# Mutating a nanobody against a saposin B-type domain protein

The target is a saposin B-type domain-containing protein from Ovalentaria.

Target sequence: FNPVCTLCMLFIKKLEALLPQNMTEDTIIKVMDEVCHLLPKSYKDQCDDFVEKYGAQIVEFLMSSAAPYTICSLLHLCLFEEKPAEGWSHVSYKQIWSFV

Starting nanobody: DVQLVESGGGLVQAGGSLRLSCAASGFSFAISNMYWGRQAPGKGREWVSGIKVFRRKKAYASSVKGRFTISRDNAKNTLYLQMNNLKPEDTALYYCVKDKEPGGGFGFGNEDDYYWGQGTQVTVSS

A model of the two together, with the target as the first chain:
């Protein structure tokens, strides 16, 4: 994984764990404000820049009912291919999501 | 279409206060960074203040810091600028400003990267 993809997946996994059942733009924004504080300190500056650059798009995707595990691919930050055929050793996006 | 309509300007004596409002429509206000700019007579446009979507981070030009307060009400799609202890040098046309793409910095580097309202006049008499 590249560094931006890894940060996105960490961010979205923490965000998903904190999201309320009744999502609005404001509630998503409030939760996103907390996520960078929950990441390791080494990510703090990168996380702030990430939220500034991609945060609005993440809110738009969530308000459009995009599944959280797809968001980093939708942002073009994680380039994965779904397993198209049987018998391949190719790692699916969901499998990579579970590693982070 | 992006629409930014400023109001609340007027004539005020030095030391006085005004509150500017900007009614926004045609875009998702809650996820947009918003700014105030101004243009004094015979001068270029100047960045005054900004408010970010996340953490409600606020920034101010040094000339207004401590006197002006930017705020937003996402439920009303409205941006505000509370101006206290006004000085004659604050006299300007004040603009509500929105970036076209997220991720702008301080200042208005290229003005074409922003949507600007028509402005509201603030005149501070001595």
């Amino acid at each position: 994984f590249n560094p931006v993809c890894t940060l996105c997946m960490l961010f979205i996994k923490k965000l998903e764990a904190l999201l309320p059942q009744n999502m609005t733009e404001d509630t998503i924004i409030k939760v996103m404000d907390e996520v960078c504080h929950l990441l390791p300190k080494s990510y703090k500056d990168q996380c702030d820049d990430f939220v500034e650059k991609y945060g609005a798009q993440i809110v738009e995707f969530l308000m459009s009912s995009a599944a959280p595990y797809t968001i980093c691919s939708l942002l073009h930050l994680c380039l994965f291919e779904e397993k198209p055929a049987e018998g391949w050793s190719h790692v699916s996006y969901k499998q990579i999501w579970s590693f982070v | 279409d992006v629409q930014l309509v400023e109001s609340g300007g007027g004539l005020v004596q030095a030391g006085g206060s005004l509150r500017l409002s900007c009614a926004a429509s045609g875009f998702s206000f809650a996820i947009s960074n918003m700014y105030w700019g101004r243009q004094a007579p015979g001068k270029g446009r100047e960045w005054v203040s900004g408010i970010k979507v996340f953490r409600r981070k606020k920034a101010y030009a040094s000339s207004v810091k401590g006197r002006f307060t930017i705020s937003r009400d996402n439920a009303k799609n409205t941006l505000y600028l509370q101006m206290n202890n006004l000085k004659p040098e604050d006299t300007a046309l004040y603009y509500c400003v929105k970036d076209k793409e997220p991720g702008g910095g301080f200042g208005f580097g290229n003005e074409d990267d922003y949507y600007w309202g028509q402005g509201t006049q603030v005149t501070v008499s001595s």

All structures and binding effects here are computed rather than measured, and may be mistaken.

## Design 1: F54L

The starting nanobody served as the template, the best design so far. Its Phe54 (numbered sequentially along the chain), in CDR2, lay against target Ile29, Met32, Val51 and Gly55. With leucine there, predicted binding was weaker, and the binder could not be placed reliably. The smaller side chain probably could not cover this hydrophobic patch as the ring had.

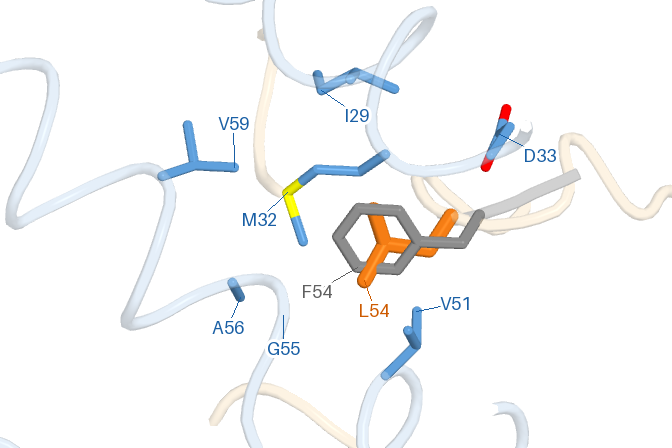
F54L near target Ile29, Met32, Val51 and Gly55, with the old side chain gray, the new one orange and target residues blue. Each close-up shows one of several predicted models, with close polar atoms joined by dashes; the text counts only contacts that most of the models share.

## Design 2: G104R

Gly104, in CDR3, had no lasting contact with the target. Arginine left predicted binding essentially unchanged. It only grazed target Glu52, apparently too little for the opposite charges to help.

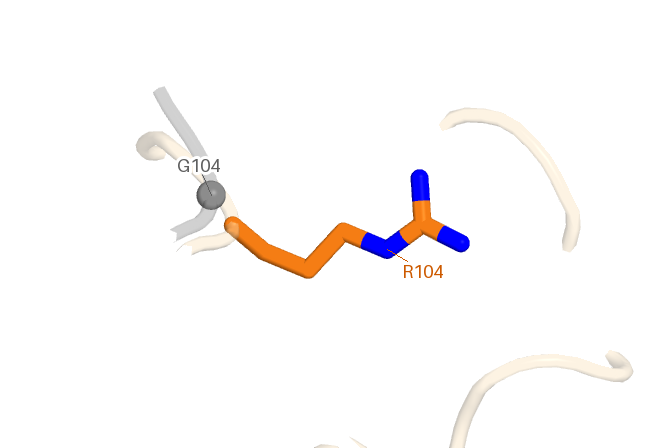
G104R, with no target residue near enough to draw.

## Design 3: I31V

Ile31, in CDR1, rested on target Ala56, Val59 and Glu60. Valine was predicted to be tolerated, although not an improvement. It kept Ala56 and Val59 but lost Glu60, suggesting that the nonpolar contacts mattered more.

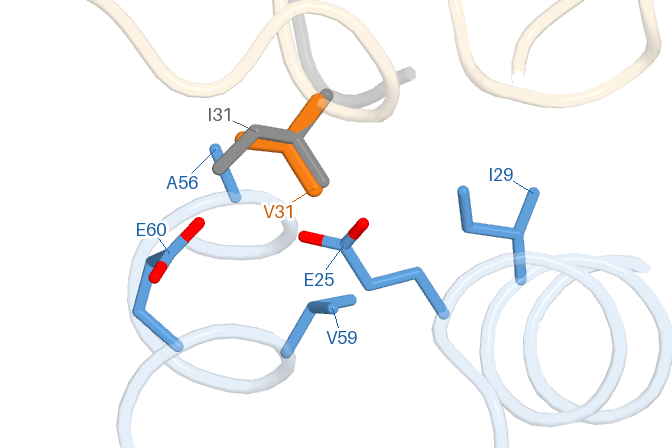
I31V beside target Ala56, Val59 and Glu60.

## Design 4: V53T

Val53, in CDR2, touched target Ile29. The threonine design was predicted to bind worse, and its position on the target was uncertain. Threonine has nearly the shape of valine, so the likely cost was a hydroxyl facing a hydrocarbon that could not hydrogen-bond to it.

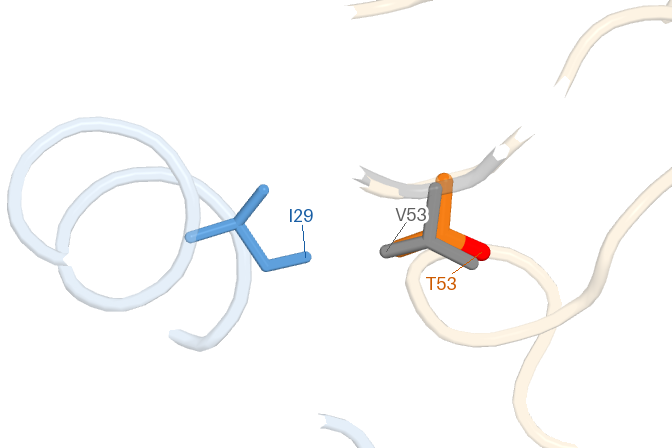
V53T beside target Ile29.

## Design 5: I31W

Tryptophan replaced Ile31, which sat against target Ala56, Val59 and Glu60. Predicted binding was reduced. No dependable arrangement of the complex emerged, perhaps because the double ring did not fit against this helical surface.

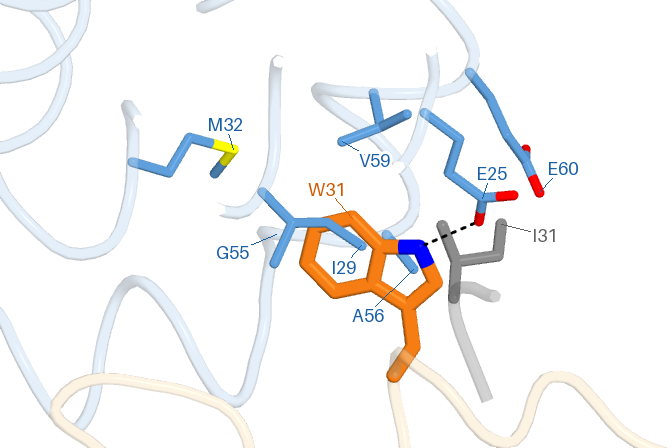
I31W among target Ile29, Ala56, Val59 and Glu60.

## Design 6: G103K

Gly103, in CDR3, made only marginal contact with target Glu52. With lysine, predicted binding was about the same. The contact stayed marginal and no salt bridge formed, so mere proximity to an acid seemed insufficient.

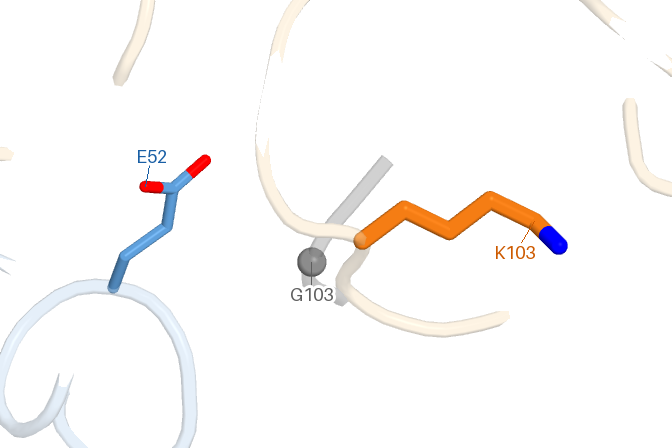
G103K near target Glu52.

## Design 7: R55W

Arg55, in CDR2, formed a salt bridge with target Asp48. It also lay against target Asp33, with hydrogen bonds involving the backbone of each residue. Tryptophan made predicted binding much stronger, and this design became the template.

Trp55 kept the Asp33 interactions and spread over target Asp48, Val51 and Glu52, while binder Lys57 gained a salt bridge to Glu52. Acidic side chains have nonpolar stems, and covering these and the valine with a broad ring was probably worth more than one exposed ion pair.

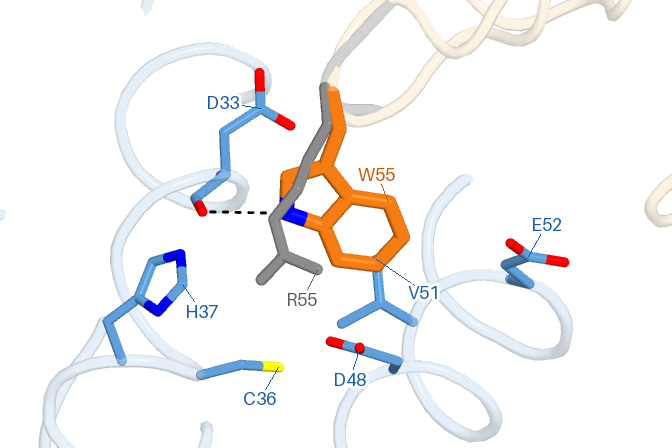
R55W among target Asp33, Asp48, Val51 and Glu52.

## Design 8: F106W

Phe106, in CDR3, made no persistent contact with the target. Tryptophan was predicted to be advantageous and joined R55W in the template. Trp106 had no persistent contact either, so the interface did not explain the gain; an effect on loop shape was one possibility.

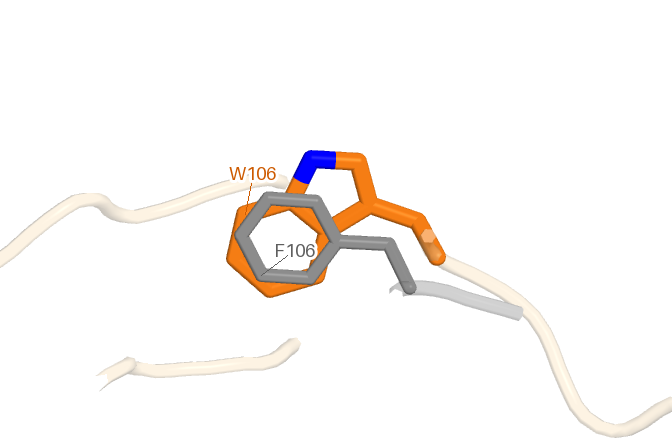
F106W, with no target residue within drawing range.

## Design 9: W55R

Trp55, which covered target Asp33, Asp48, Val51 and Glu52, was returned to arginine. Predicted binding was much weaker. Arginine recovered the Asp48 salt bridge but lost the packing on Val51 and Glu52 and the hydrogen bond to the Asp33 backbone. Binder Lys52 replaced Lys57 as the partner of Glu52. Ion pairs apparently could not substitute for the ring.

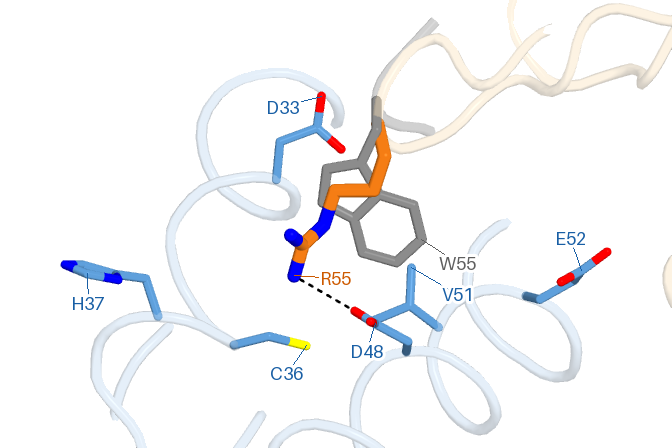
W55R with target Asp33, Asp48, Val51 and Glu52.

## Design 10: I31F

Ile31, in contact with target Ala56, Val59 and Glu60, became phenylalanine. The mutation was predicted to be very damaging, and the binding geometry was left in doubt. As with tryptophan, an aromatic ring probably fitted this site poorly.

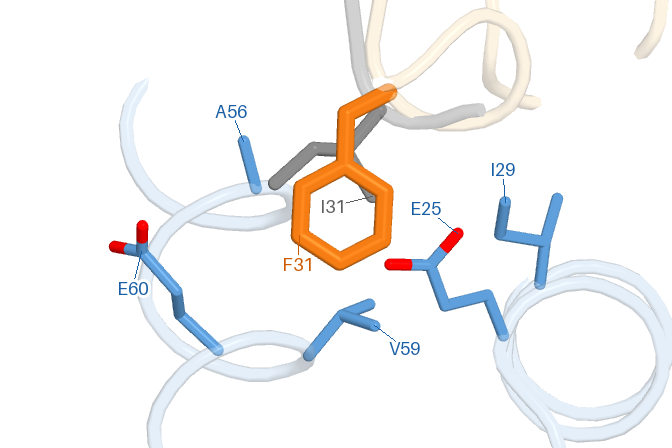
I31F facing target Ala56, Val59 and Glu60.

## Design 11: I31L

Leucine was next to take the place of Ile31 against target Ala56, Val59 and Glu60. This design was predicted to bind worse, even though Leu31 kept those neighbors and also reached target Glu25 and Ile29. Leucine branches farther from the backbone than isoleucine or valine, so shape may have mattered more than reach.

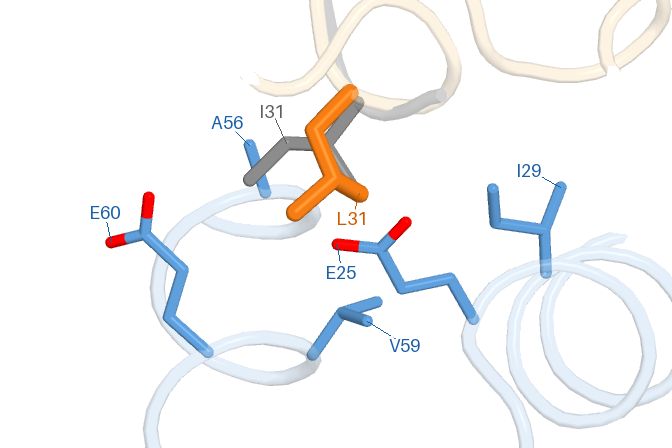
I31L among target Glu25, Ile29, Ala56, Val59 and Glu60.

## Design 12: I31V

Valine was tried again for Ile31, which touched target Ala56, Val59 and Glu60, now in the R55W+F106W template. Predicted binding was effectively unchanged, and the template kept isoleucine. Val31 retained all of these contacts, consistent with a preference for a compact, beta-branched side chain.

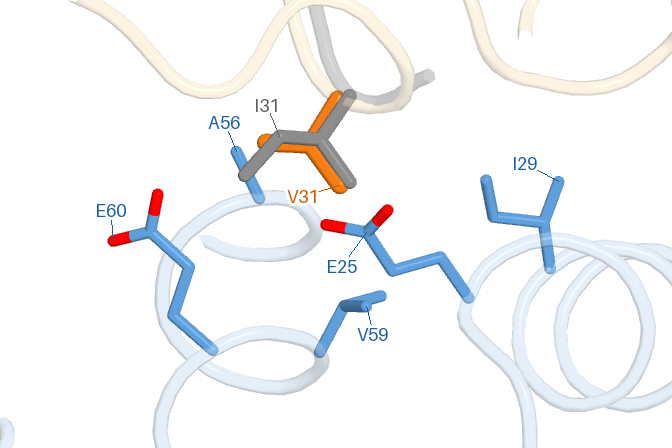
I31V against target Ala56, Val59 and Glu60.

## Design 13: V53L

Leucine replaced Val53, the neighbor of target Ile29. Predicted binding was sharply reduced. Leu53 still touched Ile29 and added target Ala56, so lost contact was not the explanation. The longer side chain may have disturbed the seating of CDR2; together with threonine, it suggested that both size and nonpolar character mattered.

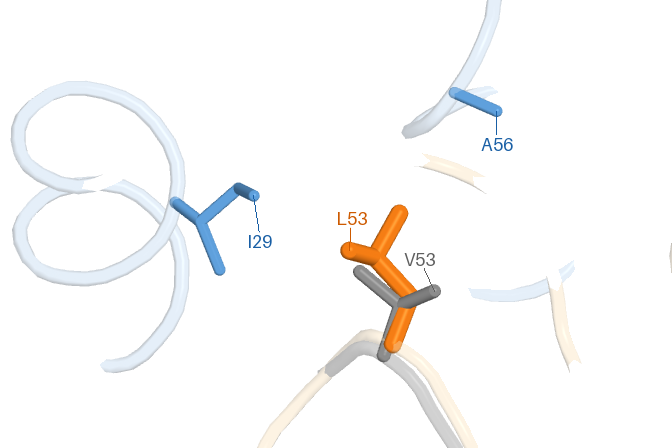
V53L beside target Ile29 and Ala56.

## Design 14: K57R

Lys57, in CDR2, formed a salt bridge with target Glu52. Arginine was predicted to be tolerated without clear benefit, so lysine stayed. Arg57 bridged to both Asp48 and Glu52 of the target, but binder Ser28 lost its hydrogen bond to target Glu25. The gain and loss may have canceled.

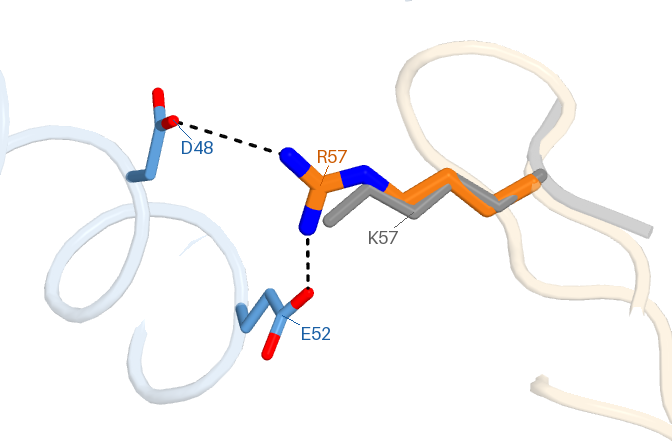
K57R with target Asp48 and Glu52.

## Design 15: W55K

Lysine replaced the Trp55 ring that lay across target Asp33, Asp48, Val51 and Glu52. Predicted binding was weaker. Lys55 paired with Asp48, and binder Lys52 with Glu52, but the ring's packing and the hydrogen bond to the Asp33 backbone were gone. The new charge also approached target Lys44, so repulsion may have added to the cost.

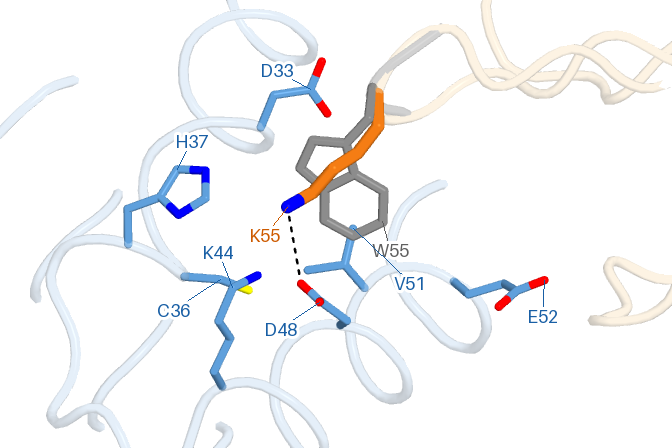
W55K among target Asp33, Lys44, Asp48, Val51 and Glu52.

## Design 16: A30Y

Ala30, in CDR1, touched only target Glu25. With tyrosine, predicted binding was improved, and the template became A30Y+R55W+F106W.

Tyr30 lay against target Glu25, Ile29 and Val59 and hydrogen-bonded to Glu60. Binder Ser28 switched its hydrogen bond from Glu25 to Glu60, and framework Asn74 lost its bond to target Asp26. Meanwhile, binder Phe54 reached target Ala56 and binder Lys52 paired with target Glu52. Tyrosine probably suited the site because it could cover nonpolar surface and offer a hydroxyl to the acid beside it.

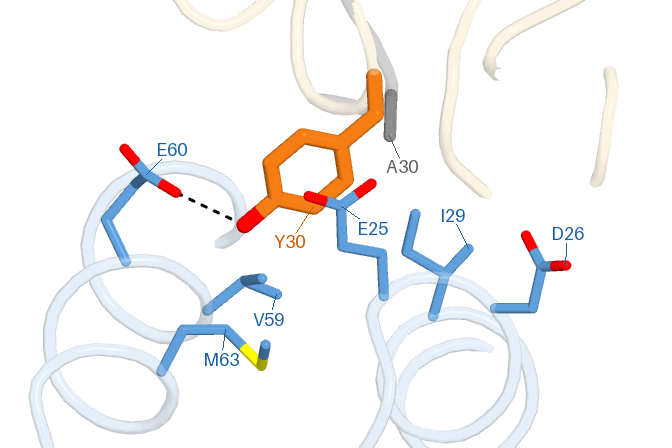
A30Y among target Glu25, Ile29, Val59 and Glu60.

## Design 17: R56P

Arg56, in CDR2, sat near the like charge of target Lys30. Proline was predicted to bind far worse. Pro56 made no stable target contact, and neighboring Trp55 lost its packing on target Asp33 and Asp48 and its hydrogen bond to the Asp33 backbone. Binder Lys57 gained a salt bridge to Asp33. Proline's constrained backbone probably distorted the loop, outweighing any relief from repulsion.

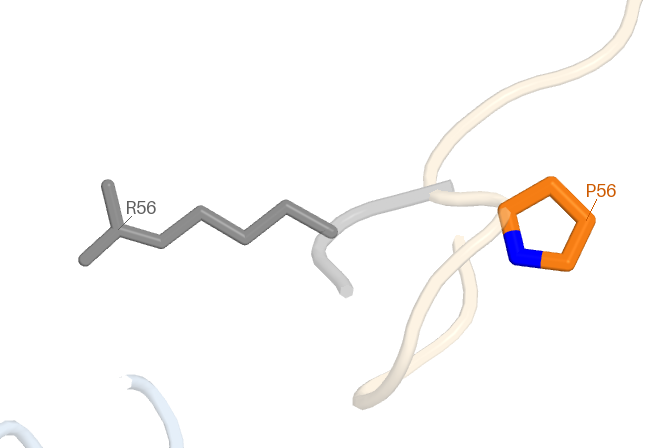
R56P, with the old binder superimposed on the new pose and no target residue close enough to show.

## Design 18: W55K

With Tyr30 now present, lysine again replaced Trp55 and its contacts with target Asp33, Asp48, Val51 and Glu52. Predicted binding was reduced. Lys55 once more paired with Asp48 near target Lys44, without the ring's packing. Glu52 also lost its salt bridge to binder Lys57 and a backbone-to-backbone hydrogen bond with binder Gly103, suggesting that tryptophan supported the surrounding contacts.

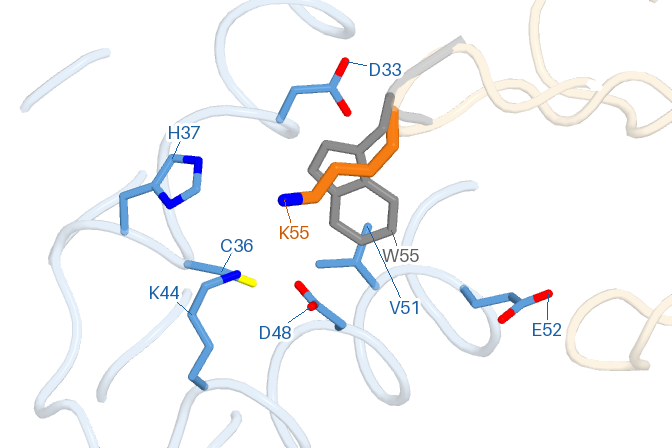
W55K near target Asp33, Lys44, Asp48 and Glu52.

## Design 19: W55R

In the same template, arginine replaced Trp55 over target Asp33, Asp48, Val51 and Glu52. The mutation was predicted to be highly damaging. Arg55 kept a backbone hydrogen bond to Asp33 and bridged to Asp48, but the packing disappeared, as did the links from binder Lys57 and Gly103 to Glu52. Surface coverage again seemed more valuable than charge.

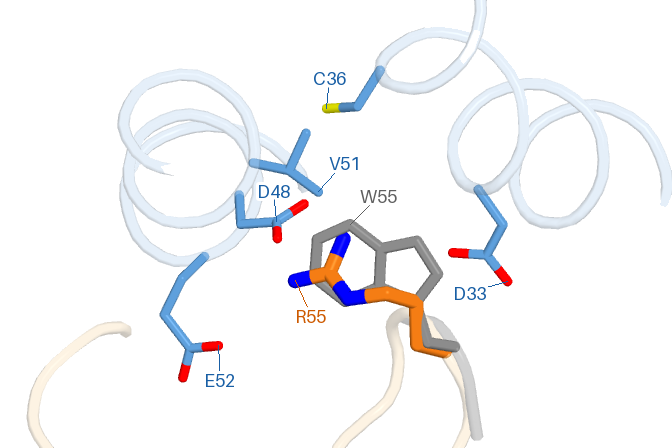
W55R beside target Asp33, Asp48, Val51 and Glu52.

## The best design: A30Y+R55W+F106W

Design 16 was the best overall. It was predicted to bind far better than the starting nanobody, and its interface was modeled with confidence.

Final nanobody: DVQLVESGGGLVQAGGSLRLSCAASGFSFYISNMYWGRQAPGKGREWVSGIKVFWRKKAYASSVKGRFTISRDNAKNTLYLQMNNLKPEDTALYYCVKDKEPGGGWGFGNEDDYYWGQGTQVTVSS

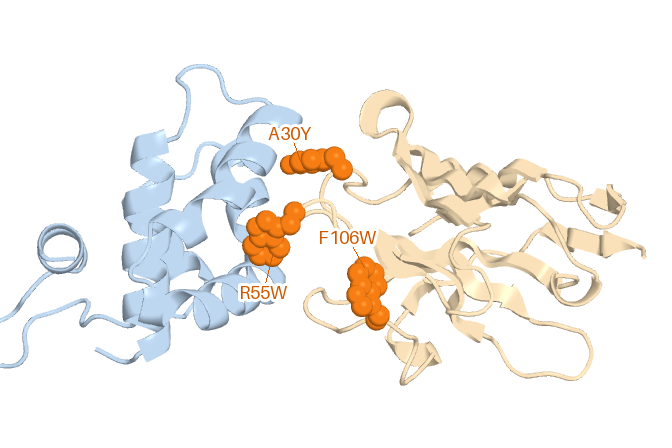
The final complex, with the target pale blue, the binder pale orange and the side chains that differ from the start as orange spheres.

## What this target wants from a binder

The predictions favored close packing on the target's helices, chiefly by CDR1 and CDR2. In CDR2, they favored phenylalanine at 54 on the hydrophobic patch around target Ile29, Met32 and Val51, with small, nonpolar valine at 53. At 55 they favored tryptophan, spanning target Asp33, Asp48, Val51 and Glu52. In CDR1, they favored tyrosine at 30, reaching target Glu60, and isoleucine or valine at 31 against target Ala56 and Val59.

Binder Lys52 and Lys57 complemented target Glu52, and arginine served about as well at 57. In CDR3, tryptophan at 106 was favored for reasons the contacts did not reveal, while positive charge at 103 or 104 brought no predicted gain.

The predictions argued against leucine or aromatic rings at 31, threonine or leucine at 53, leucine at 54, lysine or arginine at 55, and proline at 56. Despite the acidic surface, they rewarded a well-fitting side chain more than an added salt bridge.